# Designing a minibinder for a universal stress protein

The target is a universal stress protein from Solirubrobacterales.

Target sequence: MILLCYDGSDDAKAAIERAGVLFGGRPATVLAVWEPLVETLARSGAGFGYGSGTLDFEAIDRETEQAALARAQEGVELATAAGLNAQPRARSRSMAIADAILDEADDVAADAIVLGTRGLGGLKSLMLGSVSHALLQHADRPVMVVPSAEVAAQRAAHRRG

Starting binder: SPPPPDIIAIMAIRDEDGNVIDYLRNDIYIDKDGNLTIDPYPQNPDVDLGKVLKSEKQKKFIDLLKKN

Predicted complex (target, then binder):
């Protein structure tokens, strides 16, 4: 089982295509991570007016999960075109995105975790991103990063300069 | 300067208590015919690459890449 992290970015799409070349014919799970409304509100720091007591958190979260599942299904179409036997998954995060990824990897007994260099919202120009670092620190399986052509060119130029 | 790899695989090296003591990087190159070249890089220069390459963890990783 190969776990493919997908957020709809070009880096994530490239990662899926490379995984297909490397792991063709293998079962795969395409994971989209989504954020519950309570976590979005807590992180925004914006004061919600006292109308927030009328929000249907469960209905909003259901819509957010459905959008994440649709995004995962887009990734499955890419993975299938690349030769993988893929299924979609949507998973909520209550903490870091890396924790959601590690929990899914355990649940599907993934042999490897595949991600793009910026597909998880990290600072692509400075490092692999905080999500990639957390995965490397805590994963008990290979973490495979597919560099974008742009990131690889920037790294080569920076190392020379 | 070496060409950029197609895939970078990173695995934690852990002690008997499960603490991370180093990382093994494998640079993977895929040619036009689909052939793989796997180039392991120790991140700590004091790490004995020969012992790491014989490890069960590295063997399992190579087997993962060969099973289609």
């Amino acid at each position: 089982m190969i776990l493919l992290c997908y957020d709809g970015s070009d880096d994530a799409k490239a990662a899926i295509e490379r995984a297909g070349v490397l792991f063709g014919g293998r079962p795969a799970t395409v994971l989209a991570v989504w954020e519950p409304l309570v976590e979005t509100l807590a992180r925004s720091g914006a004061g919600f007016g006292y109308g927030s007591g009328t929000l249907d958190f469960e209905a909003i979260d259901r819509e957010t999960e459905q959008a994440a599942l649709a995004r995962a299904q887009e990734g499955v179409e890419l993975a299938t075109a690349a030769g993988l036997n893929a299924q979609p998954r949507a998973r909520s995060r209550s903490m870091a995105i890396a924790d959601a990824i590690l929990d899914e990897a355990d649940d599907v007994a993934a042999d490897a975790i595949v991600l793009g260099t910026r597909g998880l919202g990290g600072l692509k120009s400075l490092m692999l991103g905080s999500v990639s670092h957390a995965l490397l620190q805590h994963a008990d399986r290979p973490v495979m990063v597919v560099p974008s052509a742009e990131v690889a060119a920037q790294r080569a130029a920076h190392r020379r300069g | 300067s070496p060409p950029p790899p197609d895939i970078i695989a990173i695995m934690a090296i852990r002690d008997e208590d499960g603490n991370v003591i180093d990382y093994l990087r494998n640079d993977i190159y895929i040619d036009k015919d689909g052939n793989l070249t796997i180039d392991p890089y120790p991140q700590n220069p004091d790490v004995d690459l020969g012992k790491v390459l014989k490890s069960e963890k590295q063997k399992k990783f190579i087997d993962l890449l060969k099973k289609n």

Nothing here was measured in a lab: every structure and every outcome is a computed prediction.

## Round 1

The binder swaps are Pro2 to Lys, Tyr23 to His and Pro42 to Val. Both prolines sit in loops without steady target contact, while Tyr23, on strand 2, packs against target Leu136 and hydrogen-bonds to target Gln137. What is the predicted binding outcome?

Result: An improvement, and this design becomes the template, the best so far on which further swaps are made.

His23 keeps the packing and hydrogen-bonds to the backbone of target Leu136, while Lys2 and Val42 remain uninvolved. Binder Arg14 and Lys57 gain salt bridges to target Asp140. The shorter ring may suit this site, though the three swaps share the credit.

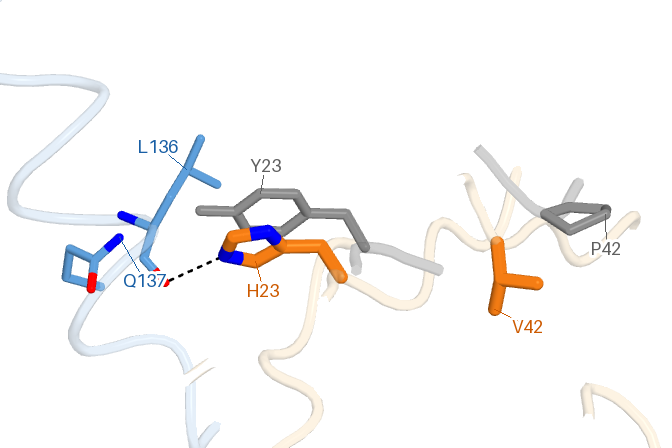
Tyr23 to His and Pro42 to Val are shown with target Leu136 and Gln137, with old side chains gray, new ones orange and target residues blue. In every panel, a dashed line is a polar contact in that particular model; the text goes by what most predictions agree on, which may be fewer bonds.

## Round 2

The swaps are Ala9 to Trp, Leu64 to Ala and Leu65 to Met. Ala9, on strand 1, rests against target Met144. On helix 2, both leucines touch target Phe23, and Leu64 also meets target Ile2, Arg26 and Asp111. Is this a predicted upgrade over the template?

Result: No, it is a large downgrade, and the template stays.

No reliable bound arrangement emerges. Tryptophan may crowd a tight space while alanine leaves a hydrophobic gap.

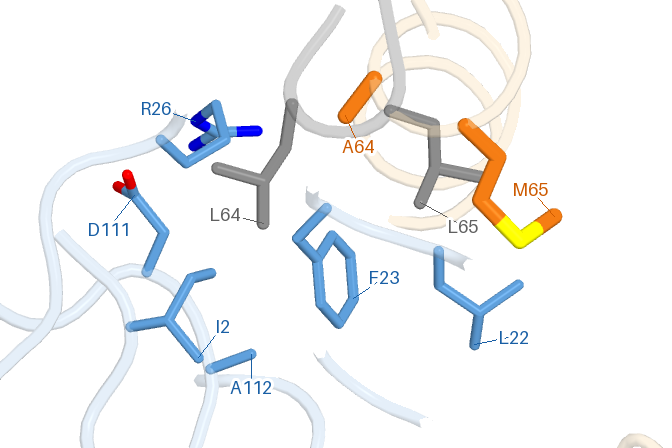
Leu64 to Ala and Leu65 to Met are shown with target Ile2, Phe23, Arg26 and Asp111.

## Round 3

The swaps are Met11 to Phe and His23 to Leu. Met11, on strand 1, lies against target Pro142, and His23 packs and hydrogen-bonds at target Leu136. Is the binder improved?

Result: It appears not; predicted binding worsens, and both swaps are dropped.

The new residues keep the packing, but leucine's side chain cannot hydrogen-bond, and the salt bridges to target Asp140 disappear. Position 23 may need a polar group as well as bulk.

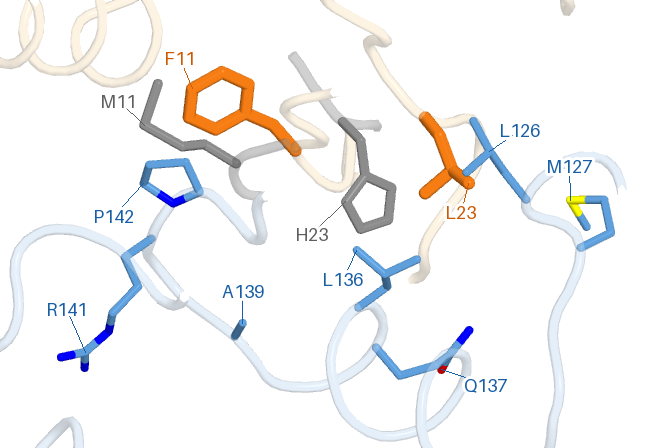
Met11 to Phe and His23 to Leu are shown with target Leu136, Gln137 and Pro142.

## Round 4

The swaps are Ala12 to Asn and Leu64 to Ala. Ala12, on strand 1, shares a backbone hydrogen bond with target Ala139, and Leu64 nestles by target Phe23 and its neighbours. Does the pair favour or disfavour binding?

Result: It disfavours predicted binding, so the template stands.

Asn12 bonds to the backbone of target Leu136 and Ala139. Ala64 keeps its backbone bond to target Arg26 but loses its packing. The binder shifts, bringing its Arg25 near target Arg155. Lost packing and like-charge repulsion could both contribute.

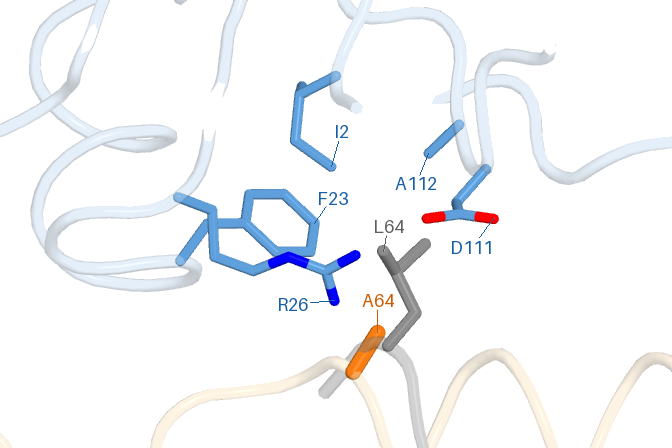
Leu64 to Ala is shown with target Ile2, Phe23, Arg26 and Asp111.

## Round 5

Suppose Ile30 goes to Val and Phe61 to Trp. Ile30, on strand 2, touches target Val21 and Leu22, while Phe61, on helix 2, covers target Pro142 and Met144. What happens to binding?

Result: Predicted binding decreases sharply, and the template is kept.

Val30 only grazes the target. Trp61 reaches target Phe23 as well, but binder Ala9 loses touch with target Met144. The larger ring may prop apart surfaces that otherwise fit closely.

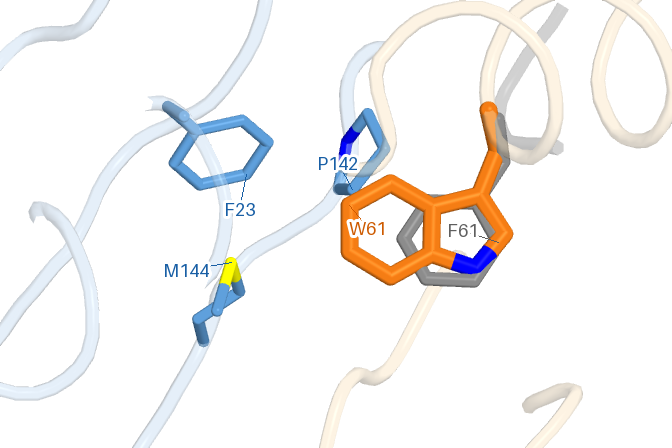
Phe61 to Trp is shown with target Phe23, Pro142 and Met144.

## Round 6

The swaps are Ala12 to Met and Lys57 to Tyr. Ala12 bonds to the backbone of target Ala139, and Lys57, on helix 2, forms a salt bridge with target Asp140. What is the predicted binding outcome?

Result: A reduction, so neither swap is kept.

Met12 packs against target Leu136 and Ala139 without the backbone bond, and Tyr57 leans on target Pro142. Binder Arg14 also loses its links to target Gln137 and Asp140. Extra packing seems a poor exchange for these polar contacts.

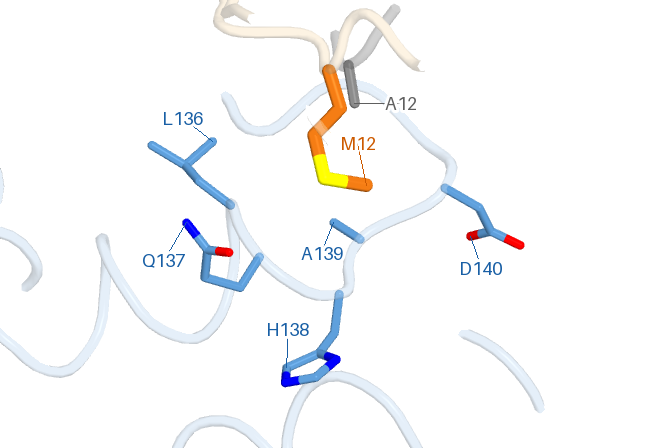
Ala12 to Met is shown with target Leu136, Ala139 and Asp140.

## Round 7

The swaps are Met11 to Gln and Lys60 to Met. Met11 touches target Pro142, and Lys60, on helix 2, just brushes target Asp111. Is this a predicted upgrade?

Result: No, it is a sideways move, and the template is unchanged.

Gln11, similar in length to methionine, still packs against target Pro142, while Met60 has no lasting contact. The salt bridges to target Asp140 vanish without a clear penalty, suggesting that they are dispensable.

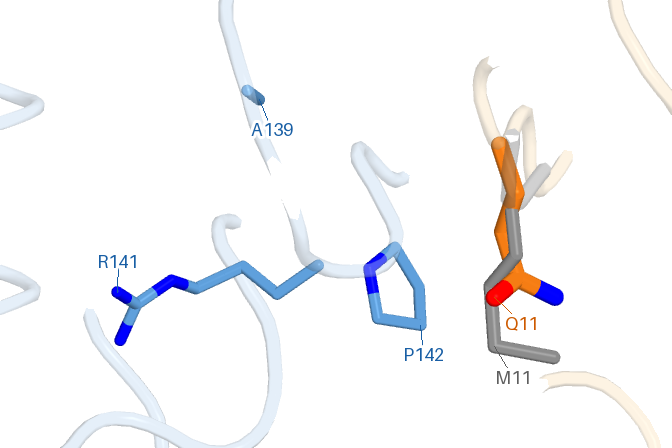
Met11 to Gln is shown with target Ala139, Arg141 and Pro142.

## Round 8

The swaps are Ile10 to Gln, Met11 to Val and Leu64 to Phe. Ile10, on strand 1, packs against target Leu136 and pairs with the backbone of target Val143. Met11 touches target Pro142, and Leu64 sits by target Phe23. Is the binder improved?

Result: It appears not; predicted binding weakens, and the template remains.

Gln10 keeps its contacts and adds a hydrogen bond, and Phe64 additionally reaches target Ala112. However, Val11 moves from target Pro142 to Asp140 and Arg141, and binder His23 stops packing on target Leu136. Placing a polar amide against that leucine may cost more than the added contacts return.

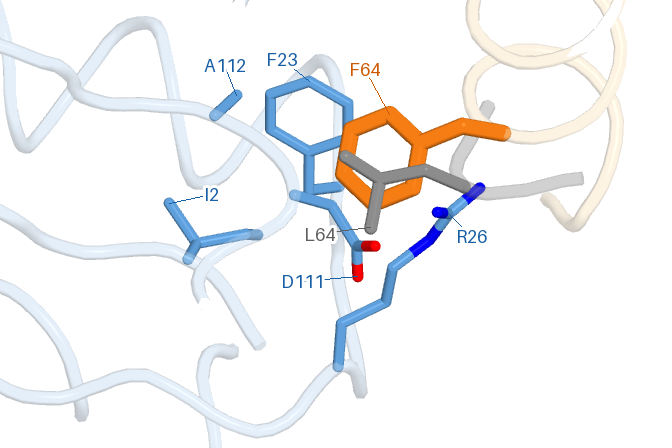
Leu64 to Phe is shown with target Ile2, Phe23, Arg26, Asp111 and Ala112.

## Round 9

The swaps are Ala9 to Asn and Leu64 to Val. The old residues lie against target Met144 and the patch around target Phe23, respectively. Does the pair favour or disfavour binding?

Result: It strongly disfavours predicted binding and is discarded.

The binder has no dependable placement. Asparagine may be too large or polar beside target Met144, and valine has less reach than leucine and is less suited to a helix.

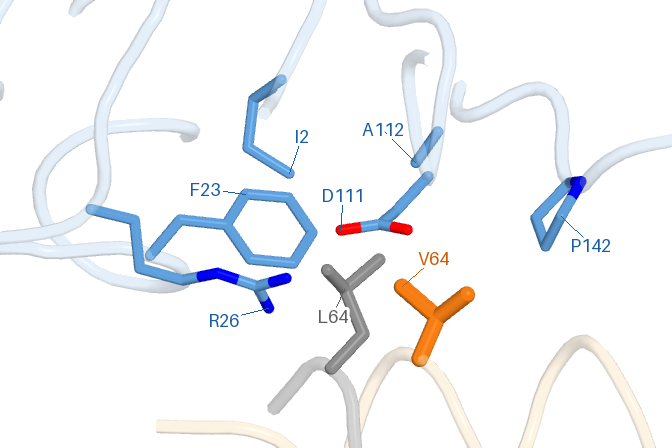
Leu64 to Val is shown with target Ile2, Phe23, Arg26 and Asp111.

## Round 10

Suppose Ile7 goes to Val, Ile30 to Phe, Asp63 to Leu and Leu64 to Asn. Ile7, on strand 1, touches target Arg18, Leu22, Met144 and Val146, and Ile30 touches target Val21 and Leu22. Asp63 and Leu64 both have backbone hydrogen bonds with target Arg26, and Leu64 packs around target Phe23. What happens to binding?

Result: Predicted binding decreases, and the template holds.

Val7 keeps the same partners, and Phe30 adds target Arg18. Leu63 loses contact, while Asn64 retains only the backbone bond. The weakened grip of helix 2 is a plausible cause.

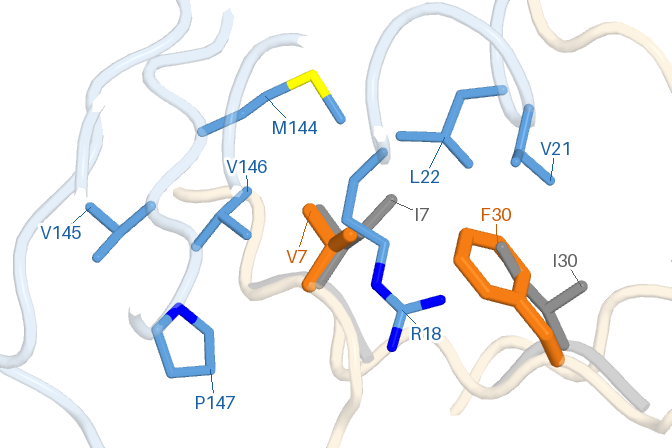
Ile7 to Val and Ile30 to Phe are shown with target Arg18, Val21, Leu22 and Met144.

## Round 11

The swaps are Ala9 to Val, Arg14 to Ala and Ile28 to Thr. Ala9 packs against target Met144, which Ile28, on strand 2, only skims. Arg14, on strand 1, bonds to target Gln137 and Asp140. What is the predicted binding outcome?

Result: A large reduction, leaving the template in place.

Ala14 and Thr28 make no steady contact. Val9 still touches target Met144, but binder Phe61 no longer does. Every larger residue tried at position 9 accompanies a steep fall, hinting at limited room, although none is tested alone.

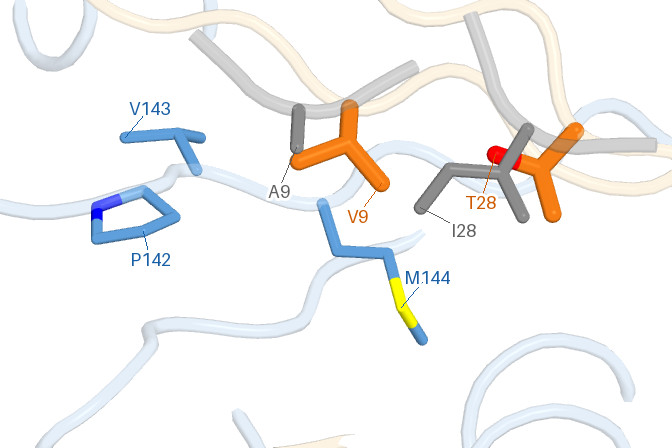
Ala9 to Val and Ile28 to Thr are shown with target Pro142, Val143 and Met144.

## Round 12

The swaps, all on strand 1, are Asp6 to Glu, Ile8 to Leu and Ile10 to Met. Asp6 forms a salt bridge with target Arg18, and the isoleucines pair with the backbone of target Val145 and Val143. Is this a predicted upgrade?

Result: No, it is a severe downgrade, and the swaps are dropped.

No trustworthy complex is predicted. Isoleucine branches close to the backbone and favours strands, so replacing both may loosen the pairing despite the similar chemistry.

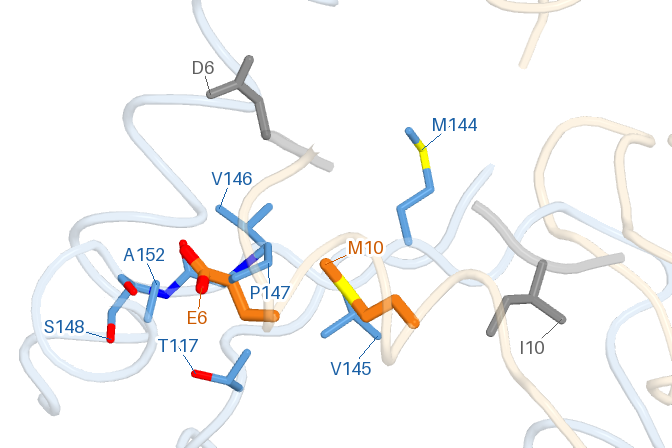
Ile10 to Met and Asp6 to Glu are overlaid on the earlier design's pose, with target Met144, Val145 and Val146.

## Round 13

The swaps are Asp6 to Glu, Phe61 to Leu and Asp63 to Asn. Asp6 packs and pairs with target Arg18, Phe61 covers target Pro142 and Met144, and Asp63 has a backbone bond with target Arg26. Is the binder improved?

Result: It appears not; predicted binding worsens, so the template stays.

Glu6 keeps the salt bridge but not the packing, Leu61 no longer reaches target Met144, and Asn63 hardly meets target Arg26. Taken with round 5, this suggests that phenylalanine is a good size for position 61.

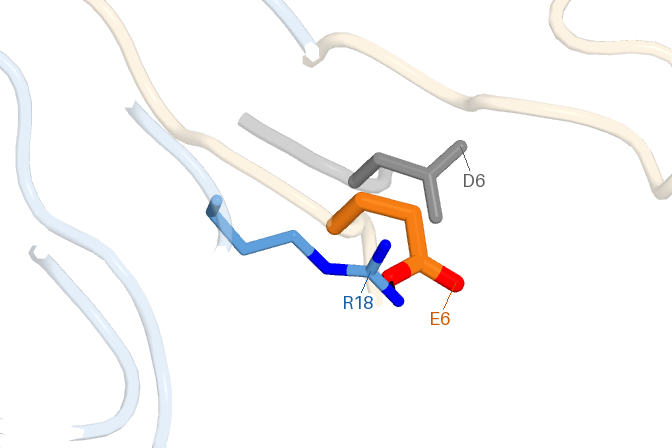
Asp6 to Glu is shown with target Arg18.

## Round 14

The swaps are Pro3 to Gln, in the opening loop, and Arg25 to Ile, on strand 2. Neither old residue has steady target contact. Does the pair favour or disfavour binding?

Result: It favours predicted binding, and this design becomes the template.

Gln3 stays uninvolved, and Ile25 lightly touches target Leu123 and Arg155. Binder Pro4 now packs against target Ala152, and binder Ile8 against target Pro147 and Arg155. Removing a positive charge may let the target's arginine-bearing final helix settle closer.

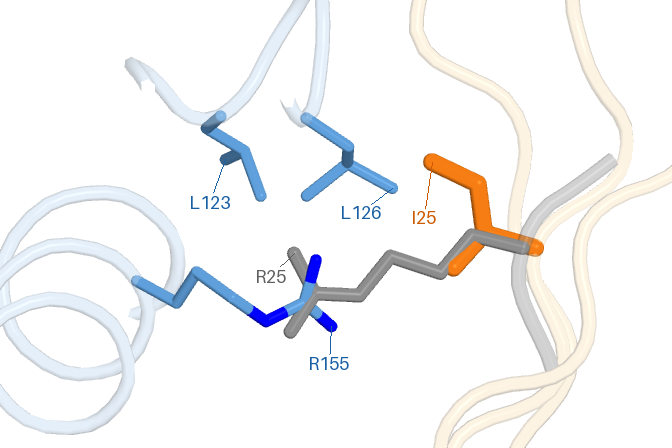
Arg25 to Ile is shown with target Leu123, Leu126 and Arg155, with the old binder overlaid on the new pose.

## Round 15

Suppose Pro4 goes to Gly, Arg14 to Gln, Tyr41 to Glu and Lys67 to Asn. Pro4 touches target Ala152, and Arg14 bonds to the backbone of target Gln137 and Ala139. Tyr41, on strand 3, hydrogen-bonds to target Arg155 and packs against target Arg159. Lys67, on helix 2, bonds to the backbone of target Val21. What happens to binding?

Result: Predicted binding increases, and all four swaps enter the template.

Glu41 forms salt bridges with both target arginines, and binder Gln3 and Pro5 gain contacts along the same helix. Gly4 and Asn67 barely reach the target, and Gln14 lets go. Charge pairing is a likely contributor, though it is not isolated.

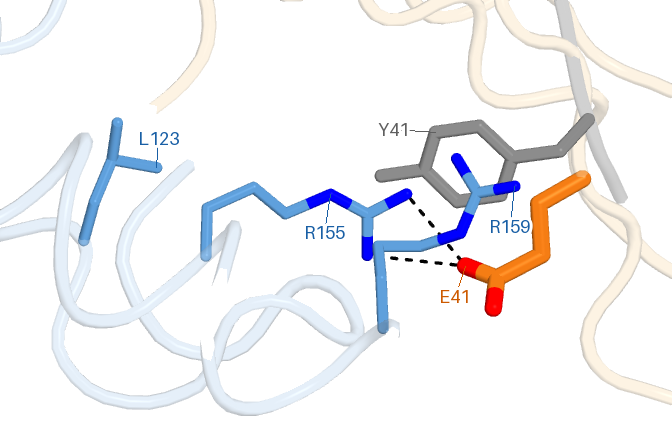
Tyr41 to Glu is shown with target Leu123, Arg155 and Arg159.

## Round 16

The swaps are Asp6 to Tyr and Ile30 to Leu. Asp6 forms its salt bridge with target Arg18, while Ile30 now only brushes target Arg18, Val21 and Leu22. What is the predicted binding outcome?

Result: A large reduction, and the template is retained.

No convincing bound arrangement is found. Tyrosine removes the charge that complements target Arg18, and leucine may support the binder's strand less well.

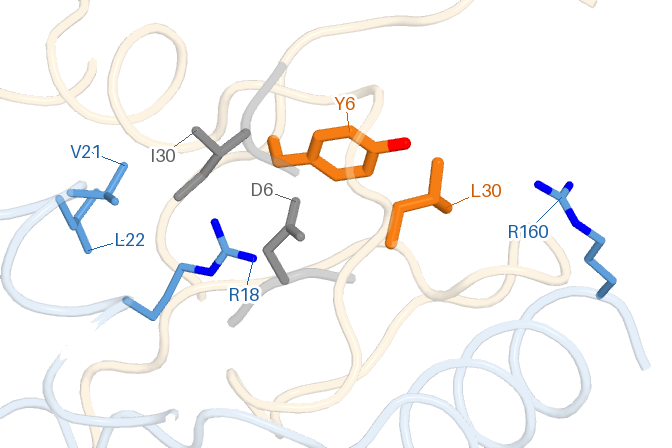
Asp6 to Tyr and Ile30 to Leu are overlaid on the earlier design's pose, with target Arg18, Val21 and Leu22.

## Round 17

The swaps are Ile7 to Val, Ile10 to Val, Val20 to Leu and Ile25 to Leu. Ile7 touches target Arg18, Leu22 and Met144, and Ile10 touches target Leu128 and Leu136. Val20, in a loop, meets target Gln137, and Ile25 meets target Arg155. Is this a predicted upgrade?

Result: No, it is a major downgrade, and none of the swaps is kept.

The binder's position becomes uncertain. Trimming both isoleucines on strand 1 may leave gaps, but no single swap can be blamed.

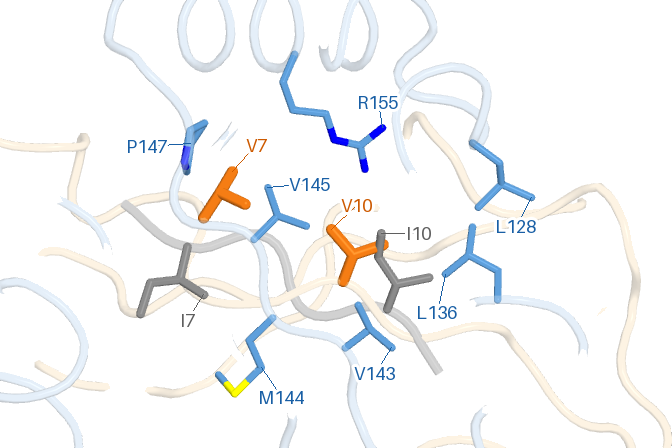
Ile10 to Val and Ile7 to Val are overlaid on the earlier design's pose, with target Leu128, Leu136 and Met144.

## Round 18

The swaps are Pro5 to Ala and Glu41 to Tyr. Pro5, in the opening loop, packs against target Ala152 and Arg155, and Glu41 bridges target Arg155 and Arg159. Is the binder improved?

Result: It appears not; predicted binding falls, and the template stands.

Ala5 makes only glancing contact. Tyr41 offers a hydrogen bond and packing but no salt bridges. This supports the value of an acid here, although the lost proline may also matter.

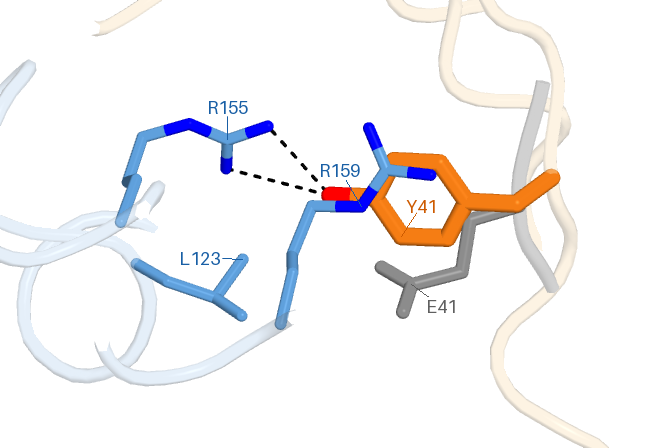
Glu41 to Tyr is shown with target Leu123, Arg155 and Arg159.

## Round 19

The swaps are Ile8 to Asp, Leu36 to Phe, Asp63 to Glu and Leu64 to Val. Ile8 pairs with target Val145 and packs against target Pro147 and Arg155. Leu36, on strand 3, touches target Leu22. Asp63 skims target Arg26, and Leu64 packs against target Phe23 and Asp111. Does this set favour or disfavour binding?

Result: It strongly disfavours predicted binding and is set aside.

No reliable complex emerges. Aspartate is a poor strand former and may disrupt the pairing, while the swaps at 36 and 64 may disturb hydrophobic packing.

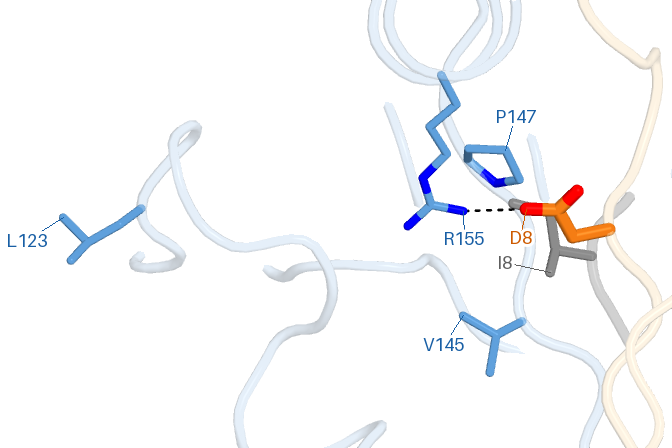
Ile8 to Asp is shown with target Val145, Pro147 and Arg155.

## The best design

The best design comes from round 15 and carries the swaps of rounds 1, 14 and 15. It is predicted to bind far better than the starting binder, with a confidently modelled interface.

Final binder: SKQGPDIIAIMAIQDEDGNVIDHLINDIYIDKDGNLTIDPEVQNPDVDLGKVLKSEKQKKFIDLLKNN

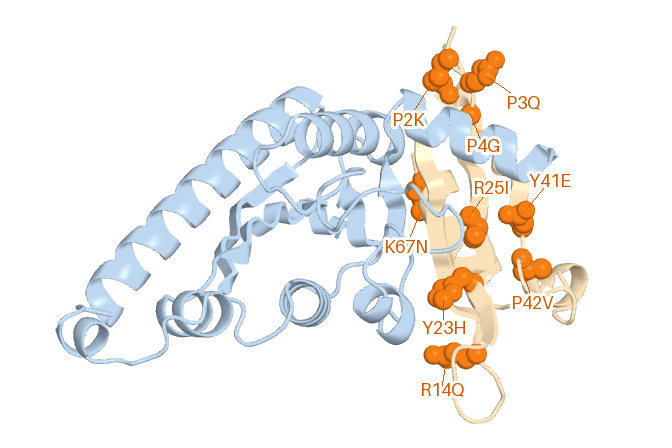
The final complex is shown with the target pale blue, the binder pale orange and side chains that differ from the start as orange spheres.

## What this target wants

The predictions favour a binder strand paired with the backbone of target Val143 and Val145, with isoleucines at binder positions 7, 8 and 10 and a small alanine at 9 against target Met144. Binder Phe61 covers target Pro142 and Met144, and leucines at binder positions 36, 64 and 65 cover the patch around target Leu22 and Phe23.

Around this core, they favour acids facing the target's arginines: binder Asp6 for Arg18, and binder Asp27, Asp39 and Glu41 for the Arg155 and Arg159 pair. Binder Pro5 and Ile25 add packing against target Arg155, and binder His23 both packs and hydrogen-bonds at target Leu136. Salt bridges to target Asp140 appear optional.

The predictions argue against enlarging binder Ala9, resizing Phe61, replacing Leu64 or the strand isoleucines, and placing positive charge near target Arg155. Because swaps always come in groups, these preferences are inferences from recurring patterns.